# A nanobody interface with a DUF2442 protein

The target is a DUF2442 domain-containing protein from Hyphomicrobiales. Its site centres on a loop and the helix that follows it, where acidic and hydrophobic side chains lie together.

Target sequence: MGSMLNKVVQIAAVGHYCIAVRFQDGASGLHDCSSLLREEGPMAIPFRDPEFFAKVRLENGAPTWPNGYDMCPDWLRMEMEAVGELSGPLAAE

Starting nanobody (VHH): QLQLVESGGGLVQAGGSMRLSCAASRNIGGYLLGWHRQAPGKQRELVAKILGKVIYYADSVKGRFTISRDNTKNTVYLQMNSLKVEDTAVYYCAAFKGHYRQEYWGQGTQVTVSS

Co-folded model of the target and the binder:
Amino acid sequence: MGSMLNKVVQIAAVGHYCIAVRFQDGASGLHDCSSLLREEGPMAIPFRDPEFFAKVRLENGAPTWPNGYDMCPDWLRMEMEAVGELSGPLAAE
Amino acid sequence: QLQLVESGGGLVQAGGSMRLSCAASRNIGGYLLGWHRQAPGKQRELVAKILGKVIYYADSVKGRFTISRDNTKNTVYLQMNSLKVEDTAVYYCAAFKGHYRQEYWGQGTQVTVSS
């Protein structure tokens, strides 16, 4: 709990299984979530329906879907930086 | 279920160095890995975290501590140099898979820095 440094402050589902996000520090970008289509298990199966994917919301700064599946915002921030999905004031590398 | 075991803690004089290791029970690729610490009477704080090539350090340890990982050994390390008394804490290894509900923590290792 006290270790979560990056919160998502804006989110929208866009296009083919992507989310557009803005983080509290001002960095933003598109995250490719297509790996959710290959994830196994009852929590991930609903993502096969693009209507379900489109229902993403924010809960306490984390992308969250109606069945309770969520993404760690610190992981998301660093993953997007690692794969080159971020732009903005602090997304230089 | 991923299990994490820290080692390498102990007593060290101020100005000294120490390396902590965290052995994982399975492949750590894709995890956000980190070190946190908790001093007596204080809240647990992030020290360092690593995902792929992206690394973050708390301001209080920048330039003194280095996090690294060896995926072939399923191990993450914390090299601590120029140790100060205020670095005294229990150090915890942590791993997060893309979901914050999937948090894995070690039991901690004590680091005590004496003057």
């Amino acid at each position: 709990m006290g270790s979560m440094l990056n919160k998502v402050v804006q989110i929208a589902a866009v296009g083919h299984y992507c989310i557009a996000v803005r983080f509290q520090d001002g960095a933003s970008g598109l995250h490719d979530c297509s790996s959710l289509l290959r994830e196994e298990g009852p929590m991930a199966i609903p993502f096969r329906d693009p209507e379900f994917f489109a229902k993403v919301r924010l809960e306490n700064g984390a992308p969250t879907w109606p069945n309770g599946y969520d993404m760690c915002p610190d992981w998301l921030r660093m993953e997007m930086e690692a794969v080159g999905e971020l732009s903005g004031p602090l997304a230089a590398e | 279920q991923l299990q994490l075991v820290e080692s390498g803690g102990g007593l060290v004089q101020a100005g000294g160095s120490m390396r902590l290791s965290c052995a994982a029970s399975r492949n750590i690729g894709g995890y956000l890995l980190g070190w946190h610490r908790q001093a007596p009477g204080k809240q647990r704080e992030l020290v360092a975290k690593i995902l792929g090539k992206v690394i973050y350090y708390a301001d209080s340890v920048k330039g003194r501590f280095t996090i690294s990982r060896d995926n072939t050994k399923n191990t993450v390390y914390l090299q601590m140099n120029s140790l100060k008394v205020e670095d005294t804490a229990v150090y915890y290894c942590a791993a997060f898979k893309g979901h914050y509900r999937q948090e894995y923590w070690g039991q901690g290792t004590q680091v005590t820095v004496s003057s």

Every binding effect and structure described here is a computational prediction, not a measurement. Numbering runs sequentially along each chain and follows no antibody scheme. Changes always refer to the binder, and each trial modifies the parent, the best design so far.

## CDR3 and the target loop

Trial 1 is p.Gly98Ile+p.Arg101Lys. In CDR3, Gly98 hydrogen-bonds backbone to backbone with target Cys72, and Arg101 forms a salt bridge with target Asp70. Under these changes, predicted binding is worse. No reliable pose emerges, possibly because isoleucine crowds the backbone pairing.

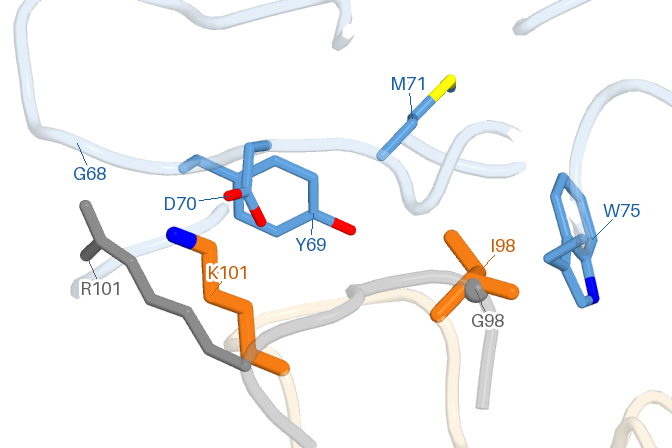
p.Gly98Ile+p.Arg101Lys, with old side chains gray, new ones orange, and target residues, including Asp70 and Trp75, blue. Here and below, any dashes link polar atoms that lie close in one sampled model; the text follows the consensus of the predictions, so the two can differ.

Trial 2 is p.Gly98Pro+p.His99Ser+p.Tyr100Ser. Beside Gly98, His99 packs and hydrogen-bonds with target Tyr69, while Tyr100 grazes target Asp70 and Cys72. What the set does, basically, is reduce predicted binding. The pose is uncertain, but proline lacks an amide hydrogen and may disrupt the pairing with target Cys72.

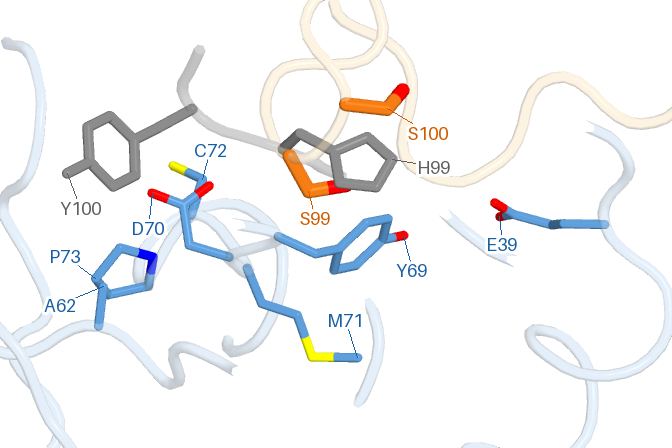
p.His99Ser+p.Tyr100Ser near target Tyr69, Asp70 and Cys72.

Trial 3 is p.Leu51Phe+p.Arg101Phe. CDR2's Leu51 rests on target Trp75, Met78 and Glu79, and Arg101 pairs with target Asp70. With this variant, binding is expected to decrease relative to the parent. The binder cannot be placed reliably; phenylalanine may be too bulky against the helix.

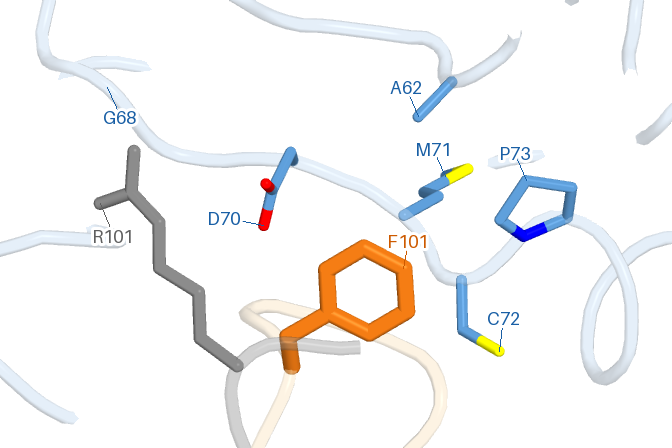
p.Arg101Phe near target Asp70, Met71 and Cys72.

Trial 4, p.Tyr100Ser+p.Arg101Ser, replaces the lightly engaged tyrosine and the arginine paired with target Asp70. Applied to the parent, it is roughly binding-neutral in the prediction and is not kept. Both serines hydrogen-bond to target Asp70, and binder Gly30 gains a backbone bond to target Trp75, perhaps offsetting the lost salt bridge.

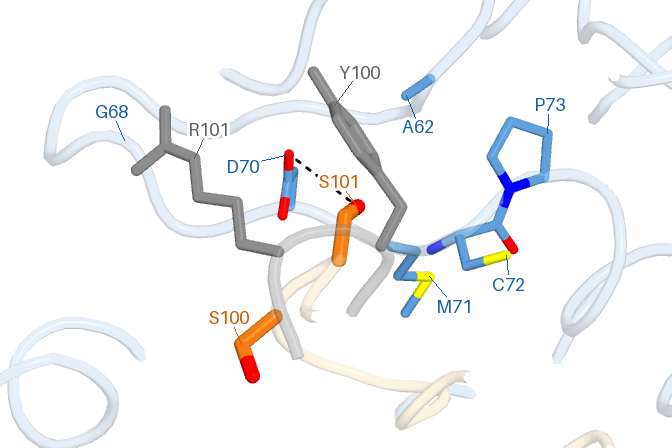
p.Tyr100Ser+p.Arg101Ser near target Asp70 and Cys72.

## The CDRs across helix and loop

Trial 5 is p.Gly30Ile+p.Val54Leu+p.Arg101Ser. CDR1's Gly30 brushes target Trp75, CDR2's Val54 lies against target Met78, Glu81 and Ala82, and Arg101 holds its salt bridge. For this combination, predicted binding is far higher, and it becomes the parent.

Ile30 and Leu54 keep their predecessors' partners, while Ser101 hydrogen-bonds to target Asp70 and touches Cys72. Leucine may cover the helix better, but these similar contacts do not explain so large a gain, and no single change can take the credit.

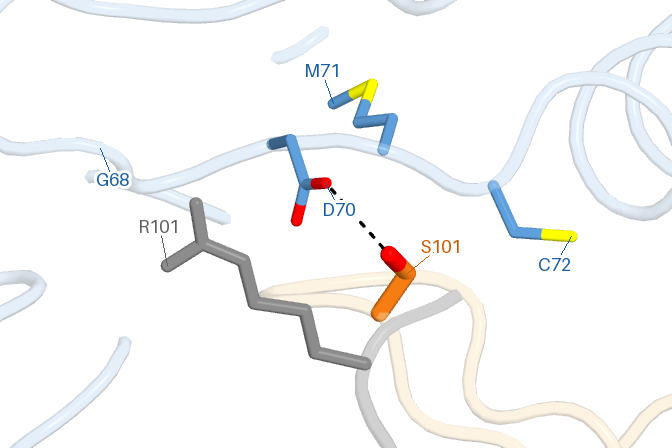
p.Arg101Ser near target Asp70, Met71 and Cys72.

Trial 6 is p.Leu32Met+p.Gly98Trp+p.Tyr100Leu. CDR1's Leu32 contacts target Asp74, Trp75 and Met78, and Gly98 pairs with target Cys72. Tyr100 now lies against target Met43 and Tyr69, with a backbone bond to Asp70. Introducing these changes greatly lowers predicted affinity. No dependable pose remains, plausibly because tryptophan cannot fit where glycine sits.

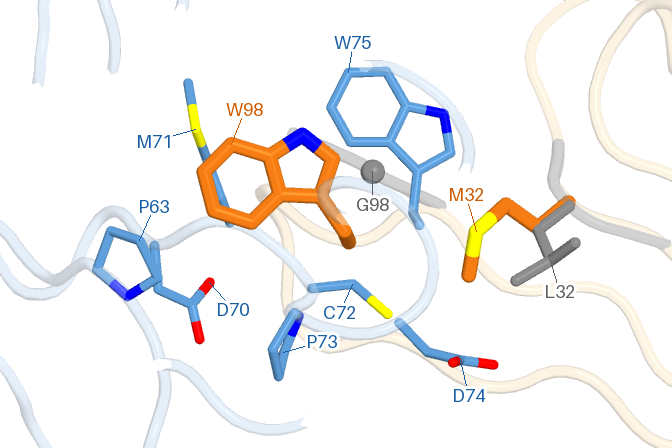
p.Leu32Met+p.Gly98Trp overlaid on the parent's pose, near target Cys72, Asp74 and Trp75.

Trial 7 is p.Ile55Ser+p.His99Leu. CDR2's Ile55 has no lasting partner, whereas His99 now nestles among target Leu36, Tyr69, Met71 and Trp75 and hydrogen-bonds to Glu39. Under this pair, modelled binding is far worse.

The pose shifts, taking Leu99 to target Met4, Ala62, Cys72 and Pro73. Binder Lys97 gains a salt bridge to target Glu39 and takes over Gly98's backbone bond, while Tyr100 loses its packing. This suggests that a polar ring at position 99 helps hold CDR3 in register.

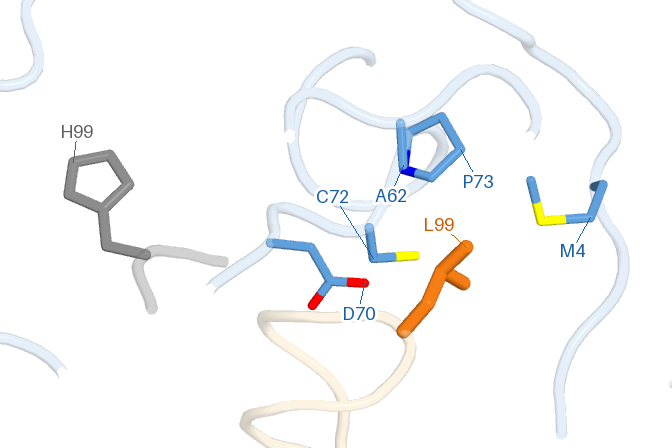
p.His99Leu near target Met4, Ala62 and Pro73, with the parent overlaid on the variant's pose.

Trial 8, p.Leu54Val+p.Gly98Pro+p.Tyr100Ser, alters Leu54 on the target helix, Gly98 at target Cys72, and Tyr100 against target Met43 and Tyr69. What it does is sharply reduce predicted binding. The placement is unresolved; proline may again disturb the backbone pairing.

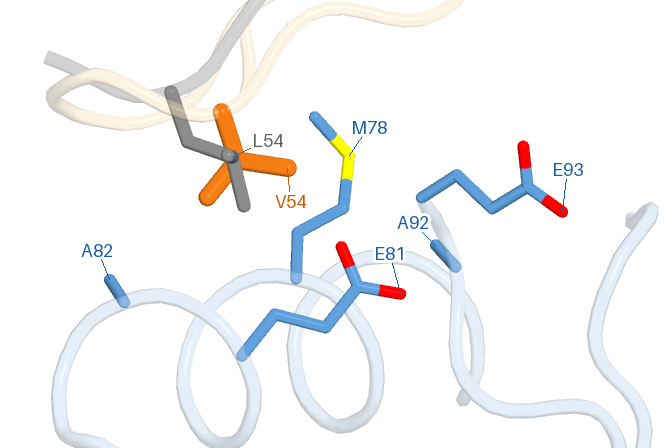
p.Leu54Val near target Met78, Glu81 and Ala82.

Trial 9 is p.Ile55Asp+p.Ser101Arg. Ile55 makes no persistent contact, and Ser101 hydrogen-bonds to target Asp70. Binding is expected to stay about level with the parent, which is retained. Asp55 finds no partner, while Arg101 restores the salt bridge and lies along target Asp70, Met71 and Cys72. Serine and arginine seem to serve comparably here.

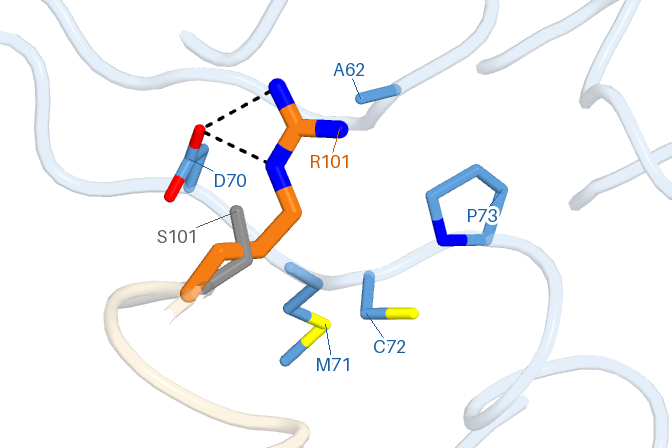
p.Ser101Arg near target Asp70, Met71 and Cys72.

Trial 10 is p.Leu54Val+p.His99Ser. Leu54 covers target Met78, Glu81 and Ala82, and His99 occupies the pocket around target Tyr69 and Trp75. Applied to the parent, the pair strongly disfavors predicted binding. No trustworthy pose results. Both side chains shrink, so packing may suffer in both places.

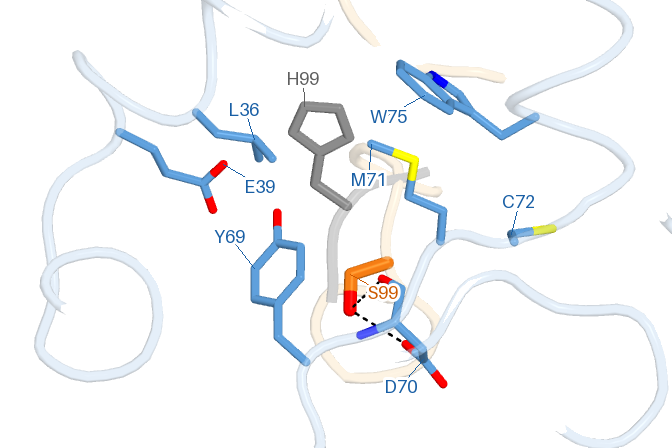
p.His99Ser near target Leu36, Glu39, Tyr69 and Trp75.

## CDR3 and its flanks

Trial 11 is p.Phe96Ile+p.Tyr100Ile+p.Glu103Trp. Phe96 skims target Cys72 and Trp75, Tyr100 leans on target Met43 and Tyr69, and Glu103 has no regular partner. For this set, computed binding is much lower. The pose is undetermined; branched isoleucines may substitute poorly for flat rings.

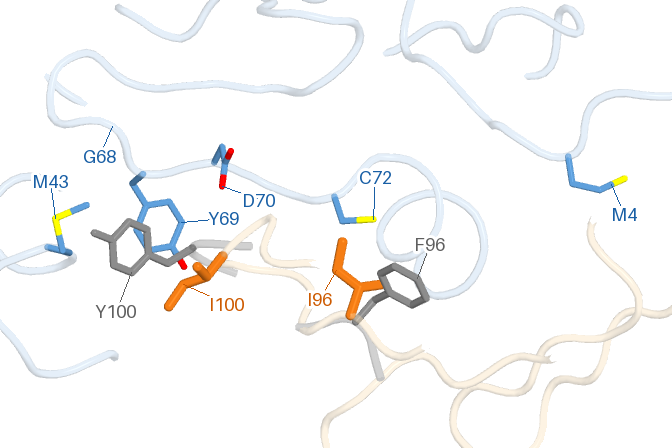
p.Phe96Ile+p.Tyr100Ile near target Met43, Tyr69 and Cys72.

Trial 12, p.Leu32Lys+p.Gly98Leu+p.Tyr100Leu, replaces residues touching target Trp75, Cys72 and Met43, respectively. Introducing it steeply lowers predicted affinity and leaves no credible pose. Burying lysine's charge and crowding position 98 are both plausible costs.

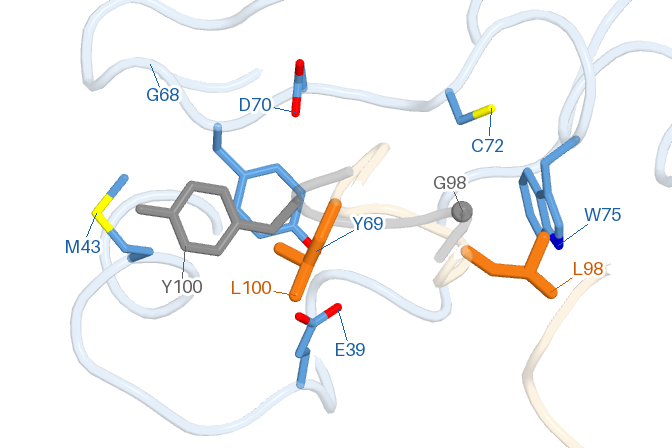
p.Gly98Leu+p.Tyr100Leu overlaid on the parent's pose, near target Met43, Tyr69 and Cys72.

Trial 13 is p.His99Tyr+p.Ser101Arg. His99 sits in its pocket, bonded to target Glu39, and Ser101 bonds to target Asp70. Under these changes, predicted binding is better, and the variant becomes the parent.

Tyr99 keeps the pocket contacts but hydrogen-bonds to target His31 instead. Arg101 forms a salt bridge and a backbone pairing with target Asp70, packing along the chain through Pro73. Binder Tyr100 adds a backbone bond to target Tyr69. Since arginine brings no clear gain in trial 9, the larger ring may be what helps, although the changes could cooperate.

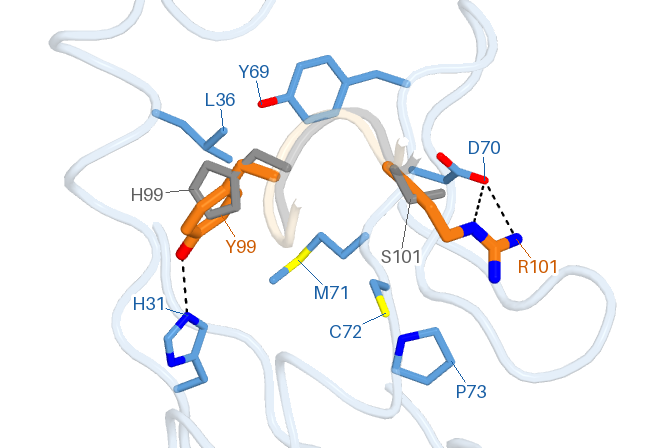
p.His99Tyr+p.Ser101Arg near target His31, Leu36, Tyr69 and Asp70.

Trial 14 is p.Leu32Ser+p.Gly98Val+p.Glu103Ser. Leu32 meets the target helix, Gly98 pairs with target Cys72, and Glu103 remains unengaged. What the set does is greatly reduce modelled binding. With no settled pose, lost hydrophobic packing and a crowded backbone are only tentative explanations.

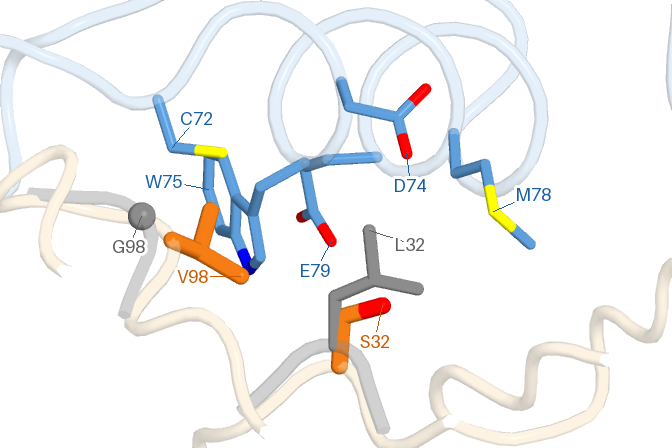
p.Leu32Ser+p.Gly98Val overlaid on the parent's pose, near target Cys72, Trp75 and Met78.

## CDR2 and neighbouring loops

Trial 15 is p.Ile30His+p.Lys49Met+p.Arg101Met. Ile30 grazes target Trp75, while CDR2's Lys49 and CDR3's Arg101 form salt bridges with target Asp74 and Asp70, respectively. Binding is expected to decrease sharply relative to the parent.

His30 still makes only light contact. The methionines retain most of the packing, but both salt bridges vanish, as does Tyr100's backbone bond to target Tyr69. New contacts near the target's N-terminus apparently cannot compensate. Because position 101 tolerates uncharged serine, losing Lys49 is a reasonable suspect, though it is not tested alone.

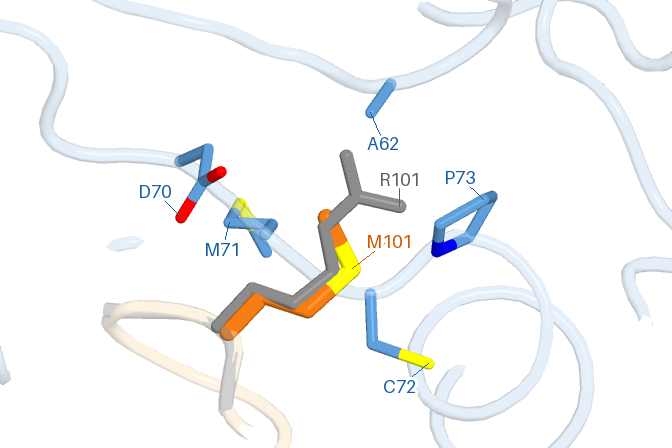
p.Arg101Met near target Asp70, Met71 and Cys72.

Trial 16 is p.Leu51Thr+p.Glu103Asp. Leu51 sits against target Trp75, Met78 and Glu79; Glu103 has no stable contact. Applied to the parent, the pair strongly disfavors predicted binding. No clear pose emerges. Small, polar threonine probably covers the helix poorly, although an indirect effect of Asp103 remains possible.

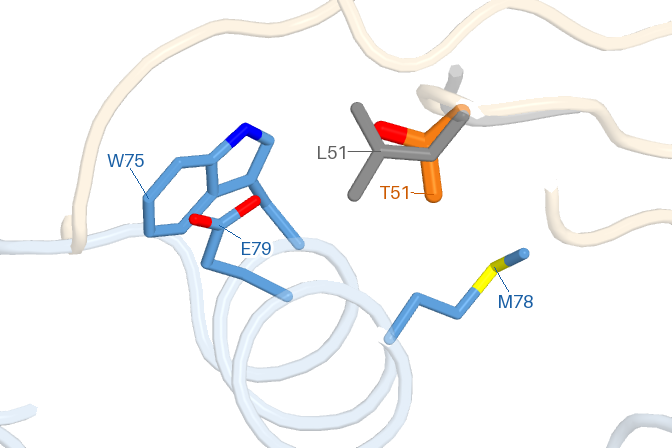
p.Leu51Thr overlaid on the parent's pose, near target Trp75, Met78 and Glu79.

Trial 17 is p.Leu54Val+p.Phe96Asp+p.Gly98Ala. Leu54 lies on the target helix, and Phe96 and Gly98 both meet target Cys72. For this variant, predicted binding is far lower. Its placement is uncertain; aspartate may be unwelcome beside an acidic site, and even alanine may crowd position 98.

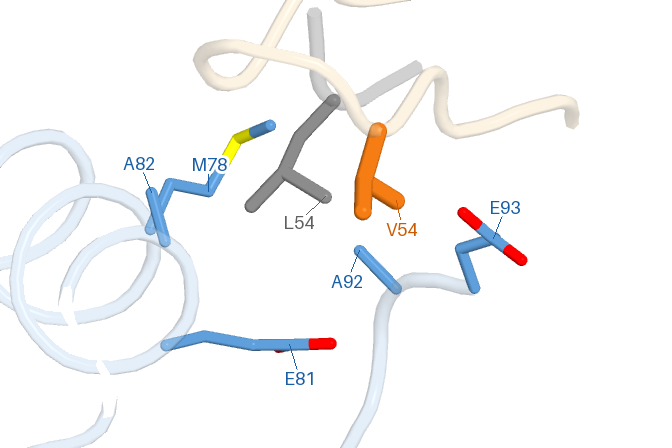
p.Leu54Val overlaid on the parent's pose, near target Met78, Glu81 and Ala82.

Trial 18 is p.Lys49His+p.Tyr99Gln+p.Tyr100Val. Lys49 pairs with target Asp74, Tyr99 fills the pocket by target His31, and Tyr100 contacts target Met43 and Tyr69. Introducing these changes greatly lowers computed affinity. No reliable pose is found, perhaps because a salt bridge and aromatic packing go together.

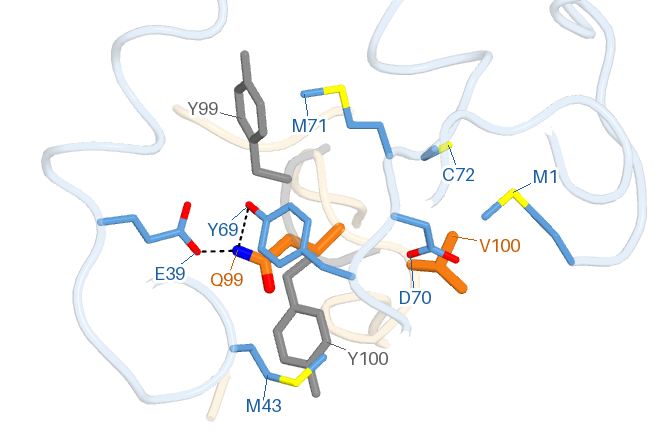
p.Tyr99Gln+p.Tyr100Val near target Met43, Tyr69 and Met71.

## The whole interface

The best design comes from trial 13 and is predicted to bind far better than the start. It carries p.Gly30Ile+p.Val54Leu+p.His99Tyr, with position 101 back at its original arginine.

Final sequence: QLQLVESGGGLVQAGGSMRLSCAASRNIGIYLLGWHRQAPGKQRELVAKILGKLIYYADSVKGRFTISRDNTKNTVYLQMNSLKVEDTAVYYCAAFKGYYRQEYWGQGTQVTVSS

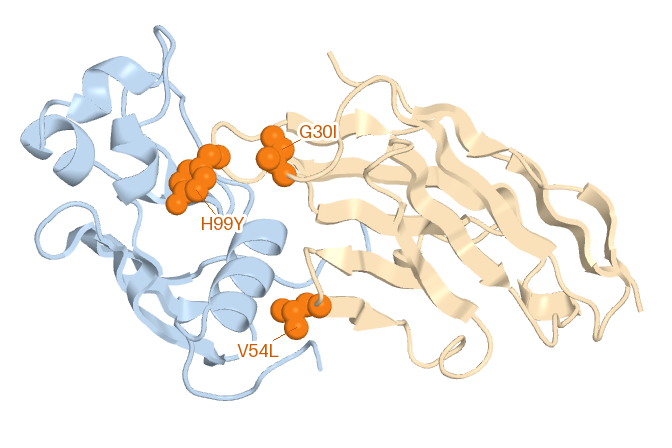
The final complex, with the target pale blue, the binder pale orange, and side chains that differ from the start as orange spheres.

On the target helix around Trp75 and Met78, the predictions favor leucines at binder positions 32, 51 and 54, with Lys49 opposite target Asp74. Binder Ile30 accompanies the large gain, but its own role is unclear.

Along the target loop, they favor backbone pairing through binder Gly98, flanked by aromatic rings: Phe96 against target Cys72, Tyr99 in the pocket reaching target His31, and Tyr100 against target Met43 and Tyr69. Position 101 suits arginine or serine, each able to engage target Asp70.

The predictions argue against replacing Gly98, making the helix-facing leucines smaller or polar, stripping the CDR3 rings, or removing Lys49's charge. Every trial combines changes, so each of these preferences remains an inference.